# Mutating an antibody Fv against a bacterial adrenodoxin-like protein

The target was a bacterial adrenodoxin-like protein: MPSVTFVSQNGVEKTYEAHEGETLLTLAHRNKVDLEGACEGSLACSTCHLIIDPEWYDKVELHNELSDEENDMLDLAFGLTETSRLGCQIVVTKELDGLRVMLPSETRNVSFAEKEE

The starting design was this antibody Fv: VH: QVQLVESGGGVVRPGRSLRLSCAASGFTISDYSMNWVRQAPGKGLEWVAYIYHLLGSAYYRDSVKGRFTISRDDSKNTLYLQMNSLRTEDTAVYYCARVYQTGLGRREFSNALDVWGLGTTVTVSS VL: DIVMTQSPLSLSVTPGEPASISCRSSQSLLKKYRPDQLDWYLQKPGHSPQLLIYLVSNRFSGVPDRFSGSGSGTEYTLKISRVEAEDVGVYYCMQSTLVPSTFGQGTKLEIK

A model of the two together, with the target as the first chain:
Amino acid sequence: MPSVTFVSQNGVEKTYEAHEGETLLTLAHRNKVDLEGACEGSLACSTCHLIIDPEWYDKVELHNELSDEENDMLDLAFGLTETSRLGCQIVVTKELDGLRVMLPSETRNVSFAEKEE
Amino acid sequence: QVQLVESGGGVVRPGRSLRLSCAASGFTISDYSMNWVRQAPGKGLEWVAYIYHLLGSAYYRDSVKGRFTISRDDSKNTLYLQMNSLRTEDTAVYYCARVYQTGLGRREFSNALDVWGLGTTVTVSS
Amino acid sequence: DIVMTQSPLSLSVTPGEPASISCRSSQSLLKKYRPDQLDWYLQKPGHSPQLLIYLVSNRFSGVPDRFSGSGSGTEYTLKISRVEAEDVGVYYCMQSTLVPSTFGQGTKLEIK
């Protein structure tokens, strides 16, 4: 089973075993990783935003091509980086065994912005 | 006043170790990805190592991989390059350099080096 | 590794005349949804390198508008519309699309 490491902004790392064919969002939720997914992978939100380790980004892209739709939705993500992807769009396969990703920081007050609607 | 100041260079024999320091002032070092770039006497620029600020991931040119370690100490606002098993071909001026943050959208992220230190000289000779 | 090749390696220019430096990559620097990570630096005699142009064509803060960059994919050009005495030094292109990041060999610009 391929392994994936989730890195919190405070540096805590946790590694989980993925089923081949599941998304990073499904893996995170199944293991109670604090990753939101408000639109449940429908590309109607950016809440499953993850930061891919630059060493892994090209390999992730090769097996999970970034679509125009995802790219447009990513532009709405708080704390966007050059290696950002939506976790619902990344399917874990054997080629991604050892993948490292970072969770967005909760200290960036995204919740305050969401509450002012 | 954004500034980078390198130190720790010197003359050593092959096989020895040195640790270079790069003190940052005017900005918080952990907010920026950082590089080491070197220049051998009379030669061009050569990238050595890079540390990604968000994940702390480190990358190295092949000729130094396994011998050099880039790291940072956020409490001292300082970048380091630990250089083990030094070789004569490592003789160079070593610069630390900061990755520019453009403040633009995802499609305009830059890896350009906007702030450079003054350099510190490492000479490896028998 | 991506090899960056600069041409010419040396350039002697009359003050007030234009100069052009080319930089060619051994592989395309194009990435889907990413800008070409191609930058230009000047190292004046006795100084550290300084950033001139980032992301192919963007002038860094404080760089005179006589400097311009262009190109795409494998071929890039730095132009100086009117060379001044302060422009003397060695010019480097750098790609940071693939690890390892790589520099061109440098182009030495002199005033004749």

Every structure and every effect on binding described here was computed rather than measured. Numbering runs sequentially along each chain. Antibody residues are labelled VH or VL, and unlabelled residues belong to the target.

Initially, CDR-H2 laid VH Tyr52, VH Leu54 and VH Leu55 on a largely nonpolar patch including Val7, Ile51, Pro54 and Met102. CDR-H3 set VH Phe109 against Leu80, Thr81 and Glu82. CDR-L1 formed salt bridges to Asp58 and Glu65 and placed VL Tyr33 beside Asp68. Each candidate was built on and compared with the best design so far, called the template.

1. The first candidate changed VL arginine 34 to histidine in CDR-L1. The arginine had rested on Tyr57 and hydrogen-bonded to the Glu82 backbone. Our calculations indicated that the mutation favored complex formation, and it entered the template. The histidine hydrogen-bonded to Tyr57 and lay against both it and Glu82, while VL Lys31 also reached Tyr57. A compact polar ring probably fitted here better than a long charged chain.

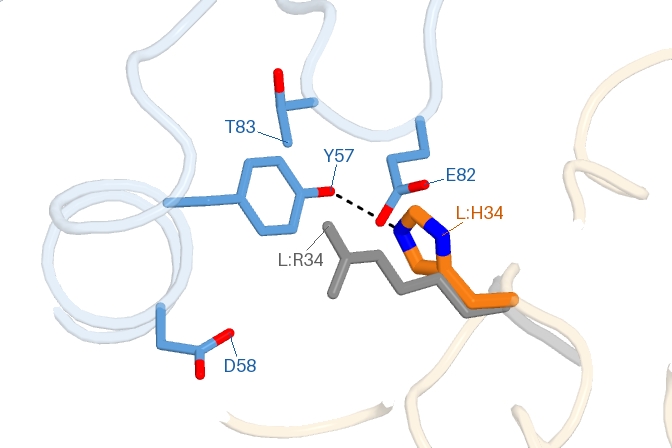
VL arginine 34 (gray) to histidine (orange), with target Tyr57, Asp58, Glu82 and Thr83 in blue. Each close-up shows one of several predicted models, with close polar atoms joined by dashes; the discussion ignores those that don't recur across predictions.

2. This candidate combined VH asparagine 111 to tyrosine in CDR-H3 with VL lysine 31 to threonine in CDR-L1. The asparagine had hydrogen-bonded to Glu82, and the lysine had touched Tyr57 and formed a salt bridge with Asp58. The variant was predicted to bind far less strongly than the template and was discarded. It could not be placed reliably on the target. Losing two partners for acidic residues may have been responsible, but neither mutation could be blamed individually.

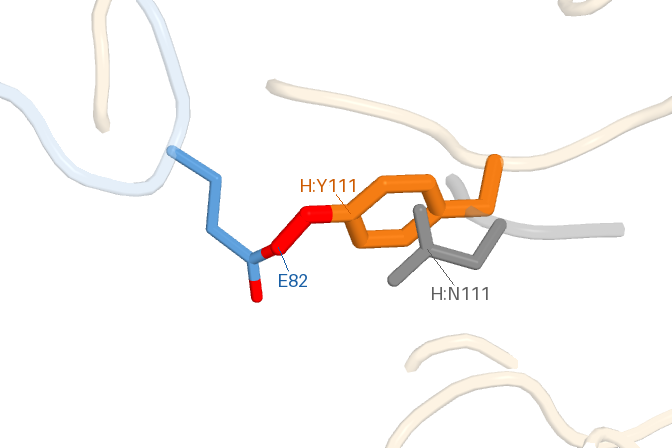
VH asparagine 111 to tyrosine, beside target Glu82.

3. Next came VH tyrosine 59 to isoleucine in CDR-H2, where the tyrosine had hydrogen-bonded to Asp53 and leaned on Glu55. With this mutation, contact with the target was expected to strengthen, and the candidate became the template. The isoleucine settled against Pro54, and VH Arg107 gained packing with Asp75 and Leu80. Nonpolar contact with the proline ring may have helped outweigh the lost hydrogen bond.

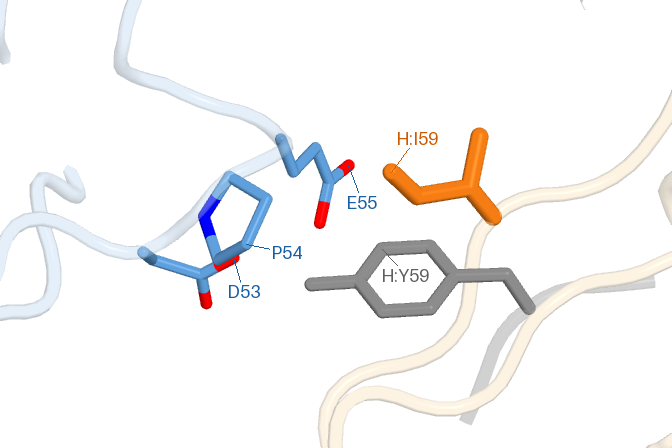
VH tyrosine 59 to isoleucine, with target Asp53, Pro54 and Glu55.

4. In the same loop, VH serine 57 to methionine replaced a residue hydrogen-bonded to Asp53. The calculations indicated that this disfavored complex formation, so the serine stayed. The methionine touched Val7, Asp53 and Met102, and VH Lys65 gained a salt bridge to Glu55, but VL Lys31 left Tyr57. The added contacts apparently did not compensate for depriving a carboxylate of its polar partner.

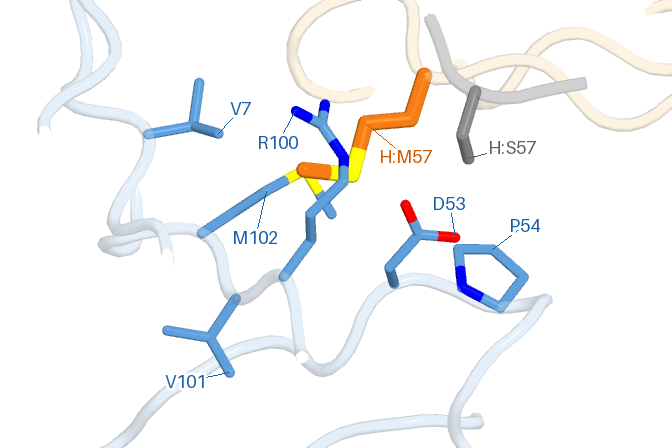
VH serine 57 to methionine, near target Val7, Asp53 and Met102.

5. The next mutation was VH arginine 107 to isoleucine in CDR-H3. The arginine had formed a salt bridge with Asp75, hydrogen-bonded to Asn71 and lain against Leu80. In the model, the variant seemed to bind less strongly than the template, and it was dropped. The isoleucine found no lasting contact, probably because it lacked the reach and charge to engage this acidic spot.

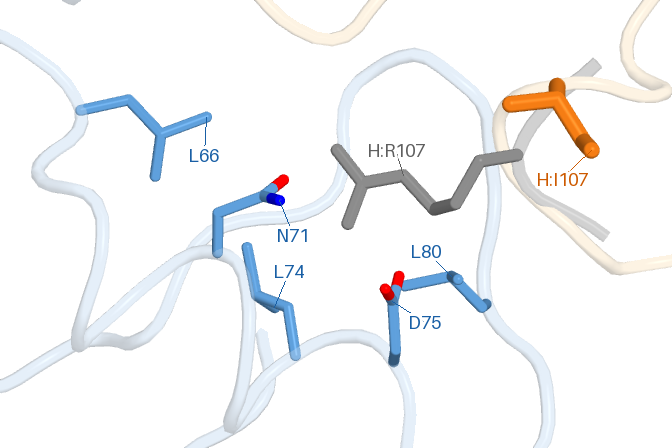
VH arginine 107 to isoleucine, near target Asn71, Asp75 and Leu80.

6. VH leucine 55 to methionine altered a CDR-H2 residue resting on Val7, Asp53 and Met102. When it was applied, binding was predicted to strengthen, and the mutation was kept. The methionine retained those neighbors and added Arg100 and Val101, although VH Leu54 slipped off Met102 and VL Lys31 off Tyr57. Its longer, flexible chain likely followed the target's strand more closely.

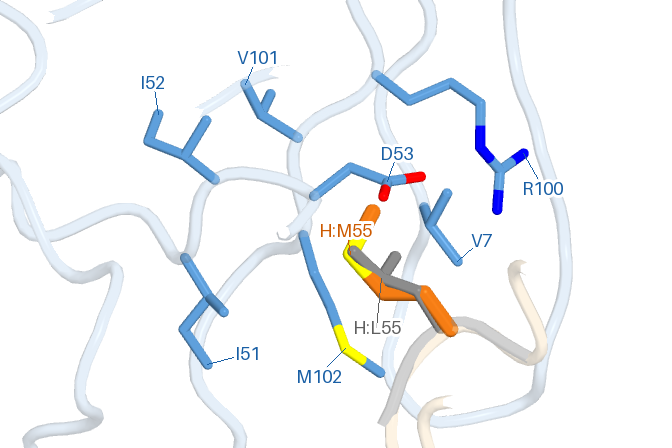
VH leucine 55 to methionine, with target Val7, Asp53, Arg100, Val101 and Met102.

7. At that same position, amid Val7, Asp53 and the strand from Arg100 to Met102, this candidate changed VH methionine 55 to aspartate. Our calculations indicated that it strongly disfavored complex formation, and the methionine remained. No trustworthy bound arrangement emerged. A short, negative side chain was presumably ill suited to nonpolar surroundings bordered by Asp53.

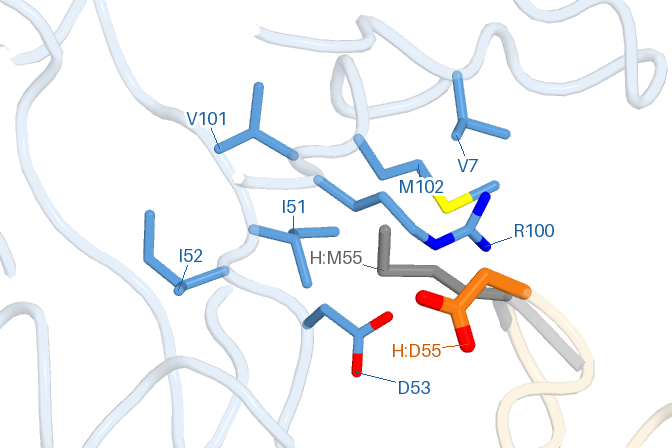
VH methionine 55 to aspartate, laid onto the template's pose near target Val7, Asp53 and Met102.

8. Two CDR-H2 mutations came together, VH alanine 58 to threonine and VH isoleucine 59 to methionine. The alanine had only grazed Glu55, and in this template the isoleucine held no steady contact. The variant was predicted to bind more strongly and became the template. The threonine still only grazed Glu55, whereas the methionine packed against it. VH Leu54 regained Met102, and VL Lys31 regained Tyr57. Methionine's reach may have helped, but the gain belonged to the pair.

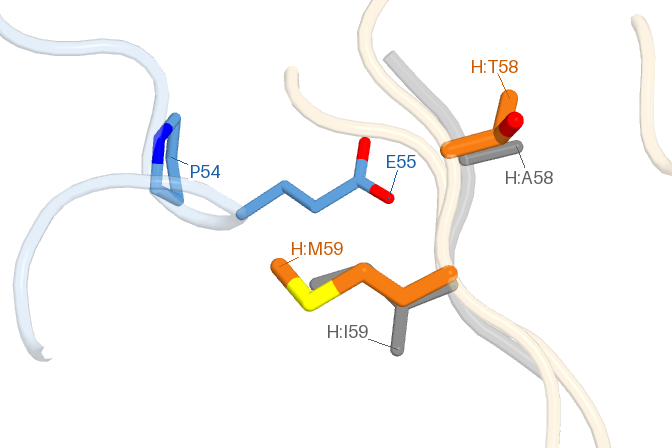
VH alanine 58 to threonine and VH isoleucine 59 to methionine, with target Pro54 and Glu55.

9. VH asparagine 111 to valine replaced the CDR-H3 residue that hydrogen-bonded to Glu82. With this mutation, contact with the target was expected to weaken, and the template stood. The valine merely brushed Glu82, VH Arg107 lost its bond to Asn71, and VH Arg106 traded bonds to the Asp75 and Ala77 backbones for Tyr57 and the Ser84 backbone. The amide probably both satisfied Glu82 and helped position the loop.

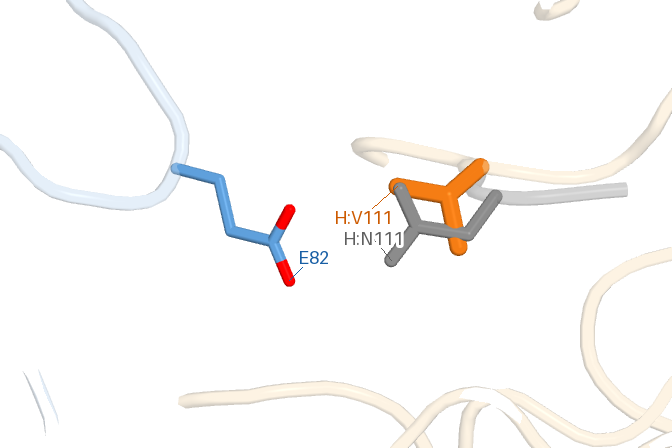
VH asparagine 111 to valine, beside target Glu82.

10. This candidate paired VH glycine 103 to leucine in CDR-H3 with VL proline 100 to serine in CDR-L3. Neither original residue had touched the target consistently. The calculations indicated that the pair favored complex formation, and both were carried forward. The replacements made no steady contact either, but VL Leu98 now met Pro54 and Tyr57, and VH Leu54 met Ile51, while VH Arg106 left Leu80. Direct contacts did not explain the gain, which may have come from altered loop shape.

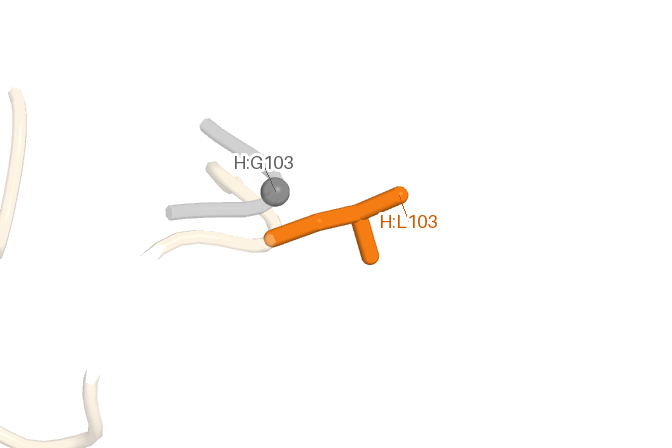
VH glycine 103 to leucine, with no target residue near enough to draw.

11. VH methionine 55 to phenylalanine was combined with VL tyrosine 33 to arginine. The methionine had lain along Asp53 and Arg100 to Met102, its backbone hydrogen-bonded to Arg100. The tyrosine had covered Leu66, Asp68 and Asn71, bonding to both the side chain and backbone of Asp68. The modelled variant seemed to bind much less strongly than the template and was set aside. The phenylalanine left Arg100 and spread toward Ile51 and Pro54, while the arginine formed a salt bridge with Asp68 and bonded to the Leu66 backbone. These contacts apparently could not replace the earlier fit, though either mutation might have caused the loss.

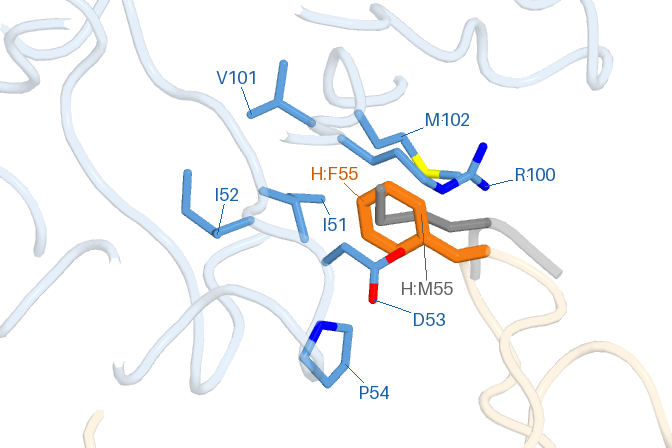
VH methionine 55 to phenylalanine, near target Ile51, Asp53, Pro54, Arg100 and Met102.

12. VH phenylalanine 109 to tryptophan accompanied VL tyrosine 33 to lysine. The phenylalanine had spanned Leu80, Thr81 and Glu82, and the tyrosine had held Leu66, Asp68 and Asn71. When both were applied, binding was predicted to weaken sharply, so neither was kept. The tryptophan touched only Glu82, and the lysine paired with Asp68 but lost Leu66. VH Arg106 and VH Asn111 also lost hydrogen bonds. The larger ring may have displaced CDR-H3, and charge may again have substituted poorly for tyrosine.

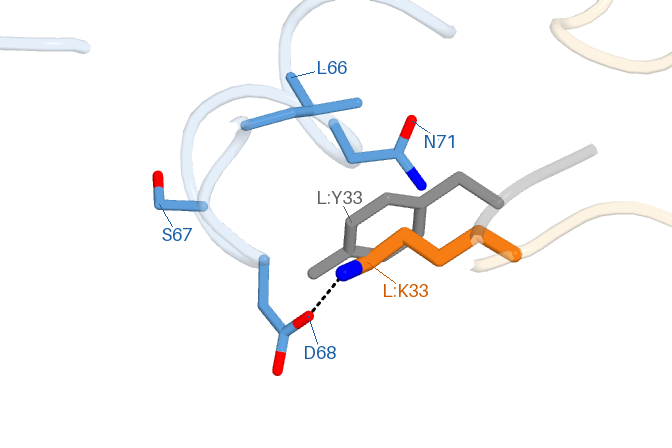
VL tyrosine 33 to lysine, with target Leu66, Ser67, Asp68 and Asn71.

13. In CDR-H2, VH tyrosine 52 to arginine came with VH leucine 54 to methionine. The tyrosine had sat on Pro54, and the leucine on Ile51 and Met102. Our calculations indicated that the pair greatly disfavored complex formation, and the template was retained. The antibody shifted, with the arginine forming a salt bridge to Glu82, the new methionine finding no stable partner, and VH Met55 losing Asp53 and Arg100. Together, the mutations probably unseated the loop from its nonpolar patch.

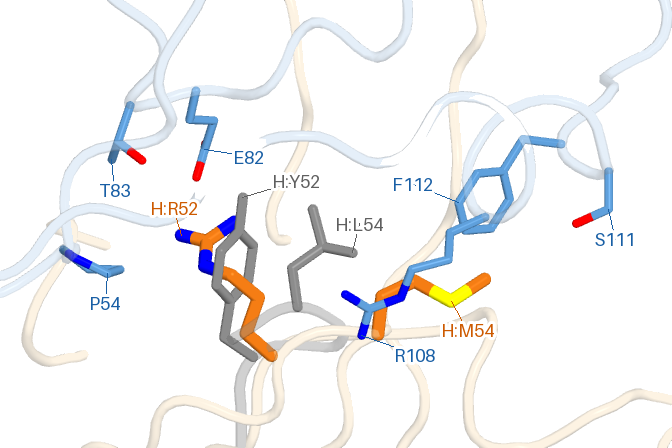
VH tyrosine 52 to arginine and VH leucine 54 to methionine, with the template laid onto the new pose near target Pro54, Glu82 and Thr83.

14. VH tyrosine 52 to phenylalanine was paired with VH methionine 59 to isoleucine. Both old residues had touched Pro54, and the methionine also Glu55. The variant was predicted to bind about as strongly as the template, which stayed in place. The phenylalanine contacted Ile51 and Pro54, while the isoleucine only skimmed Pro54. The tyrosine hydroxyl may have been dispensable, although opposing effects could have cancelled.

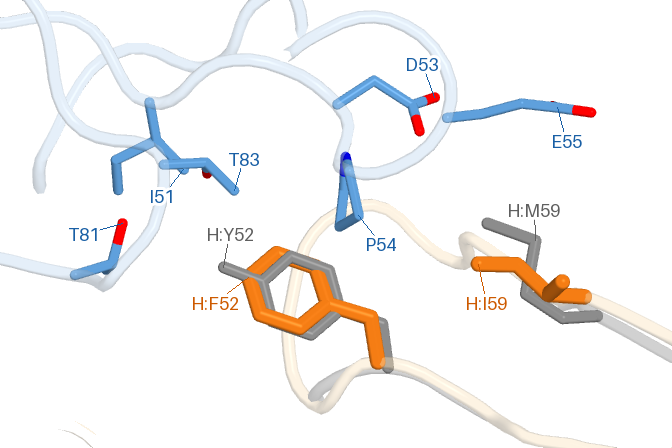
VH tyrosine 52 to phenylalanine and VH methionine 59 to isoleucine, near target Ile51, Pro54 and Glu55.

Candidate 10 was the best design overall, with a confidently modelled interface and far better predicted binding than the start. It had acquired Met55, Thr58, Met59 and Leu103 in VH, and His34 and Ser100 in VL.

Its sequence was: VH: QVQLVESGGGVVRPGRSLRLSCAASGFTISDYSMNWVRQAPGKGLEWVAYIYHLMGSTMYRDSVKGRFTISRDDSKNTLYLQMNSLRTEDTAVYYCARVYQTLLGRREFSNALDVWGLGTTVTVSS VL: DIVMTQSPLSLSVTPGEPASISCRSSQSLLKKYHPDQLDWYLQKPGHSPQLLIYLVSNRFSGVPDRFSGSGSGTEYTLKISRVEAEDVGVYYCMQSTLVSSTFGQGTKLEIK

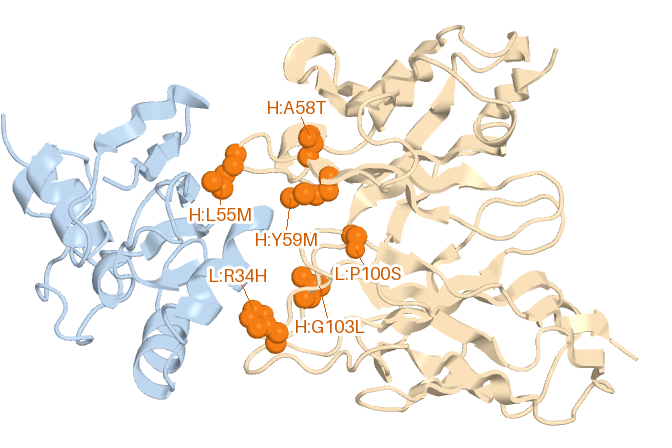
The final complex, with the target pale blue, the antibody pale orange and the side chains that differ from the start as orange spheres.

Against this target, the predictions favored nonpolar CDR-H2 packing around Ile51, Pro54 and Met102, with an aromatic ring at VH 52, leucine at VH 54 and methionines at VH 55 and VH 59. They also favored polar partners for the target's carboxylates: VH Ser57 for Asp53, VH Arg107 for Asp75 and VH Asn111 for Glu82. VL His34 suited Tyr57. VH Phe109, VL Lys31 and VL Tyr33 appeared worth keeping, although they, like VH Tyr52 and VH Leu54, were changed only in pairs. The predictions argued against aspartate at VH 55, against nonpolar replacements for the carboxylates' partners and, less certainly, against trading interface tyrosines for positive charges, even where a new salt bridge formed.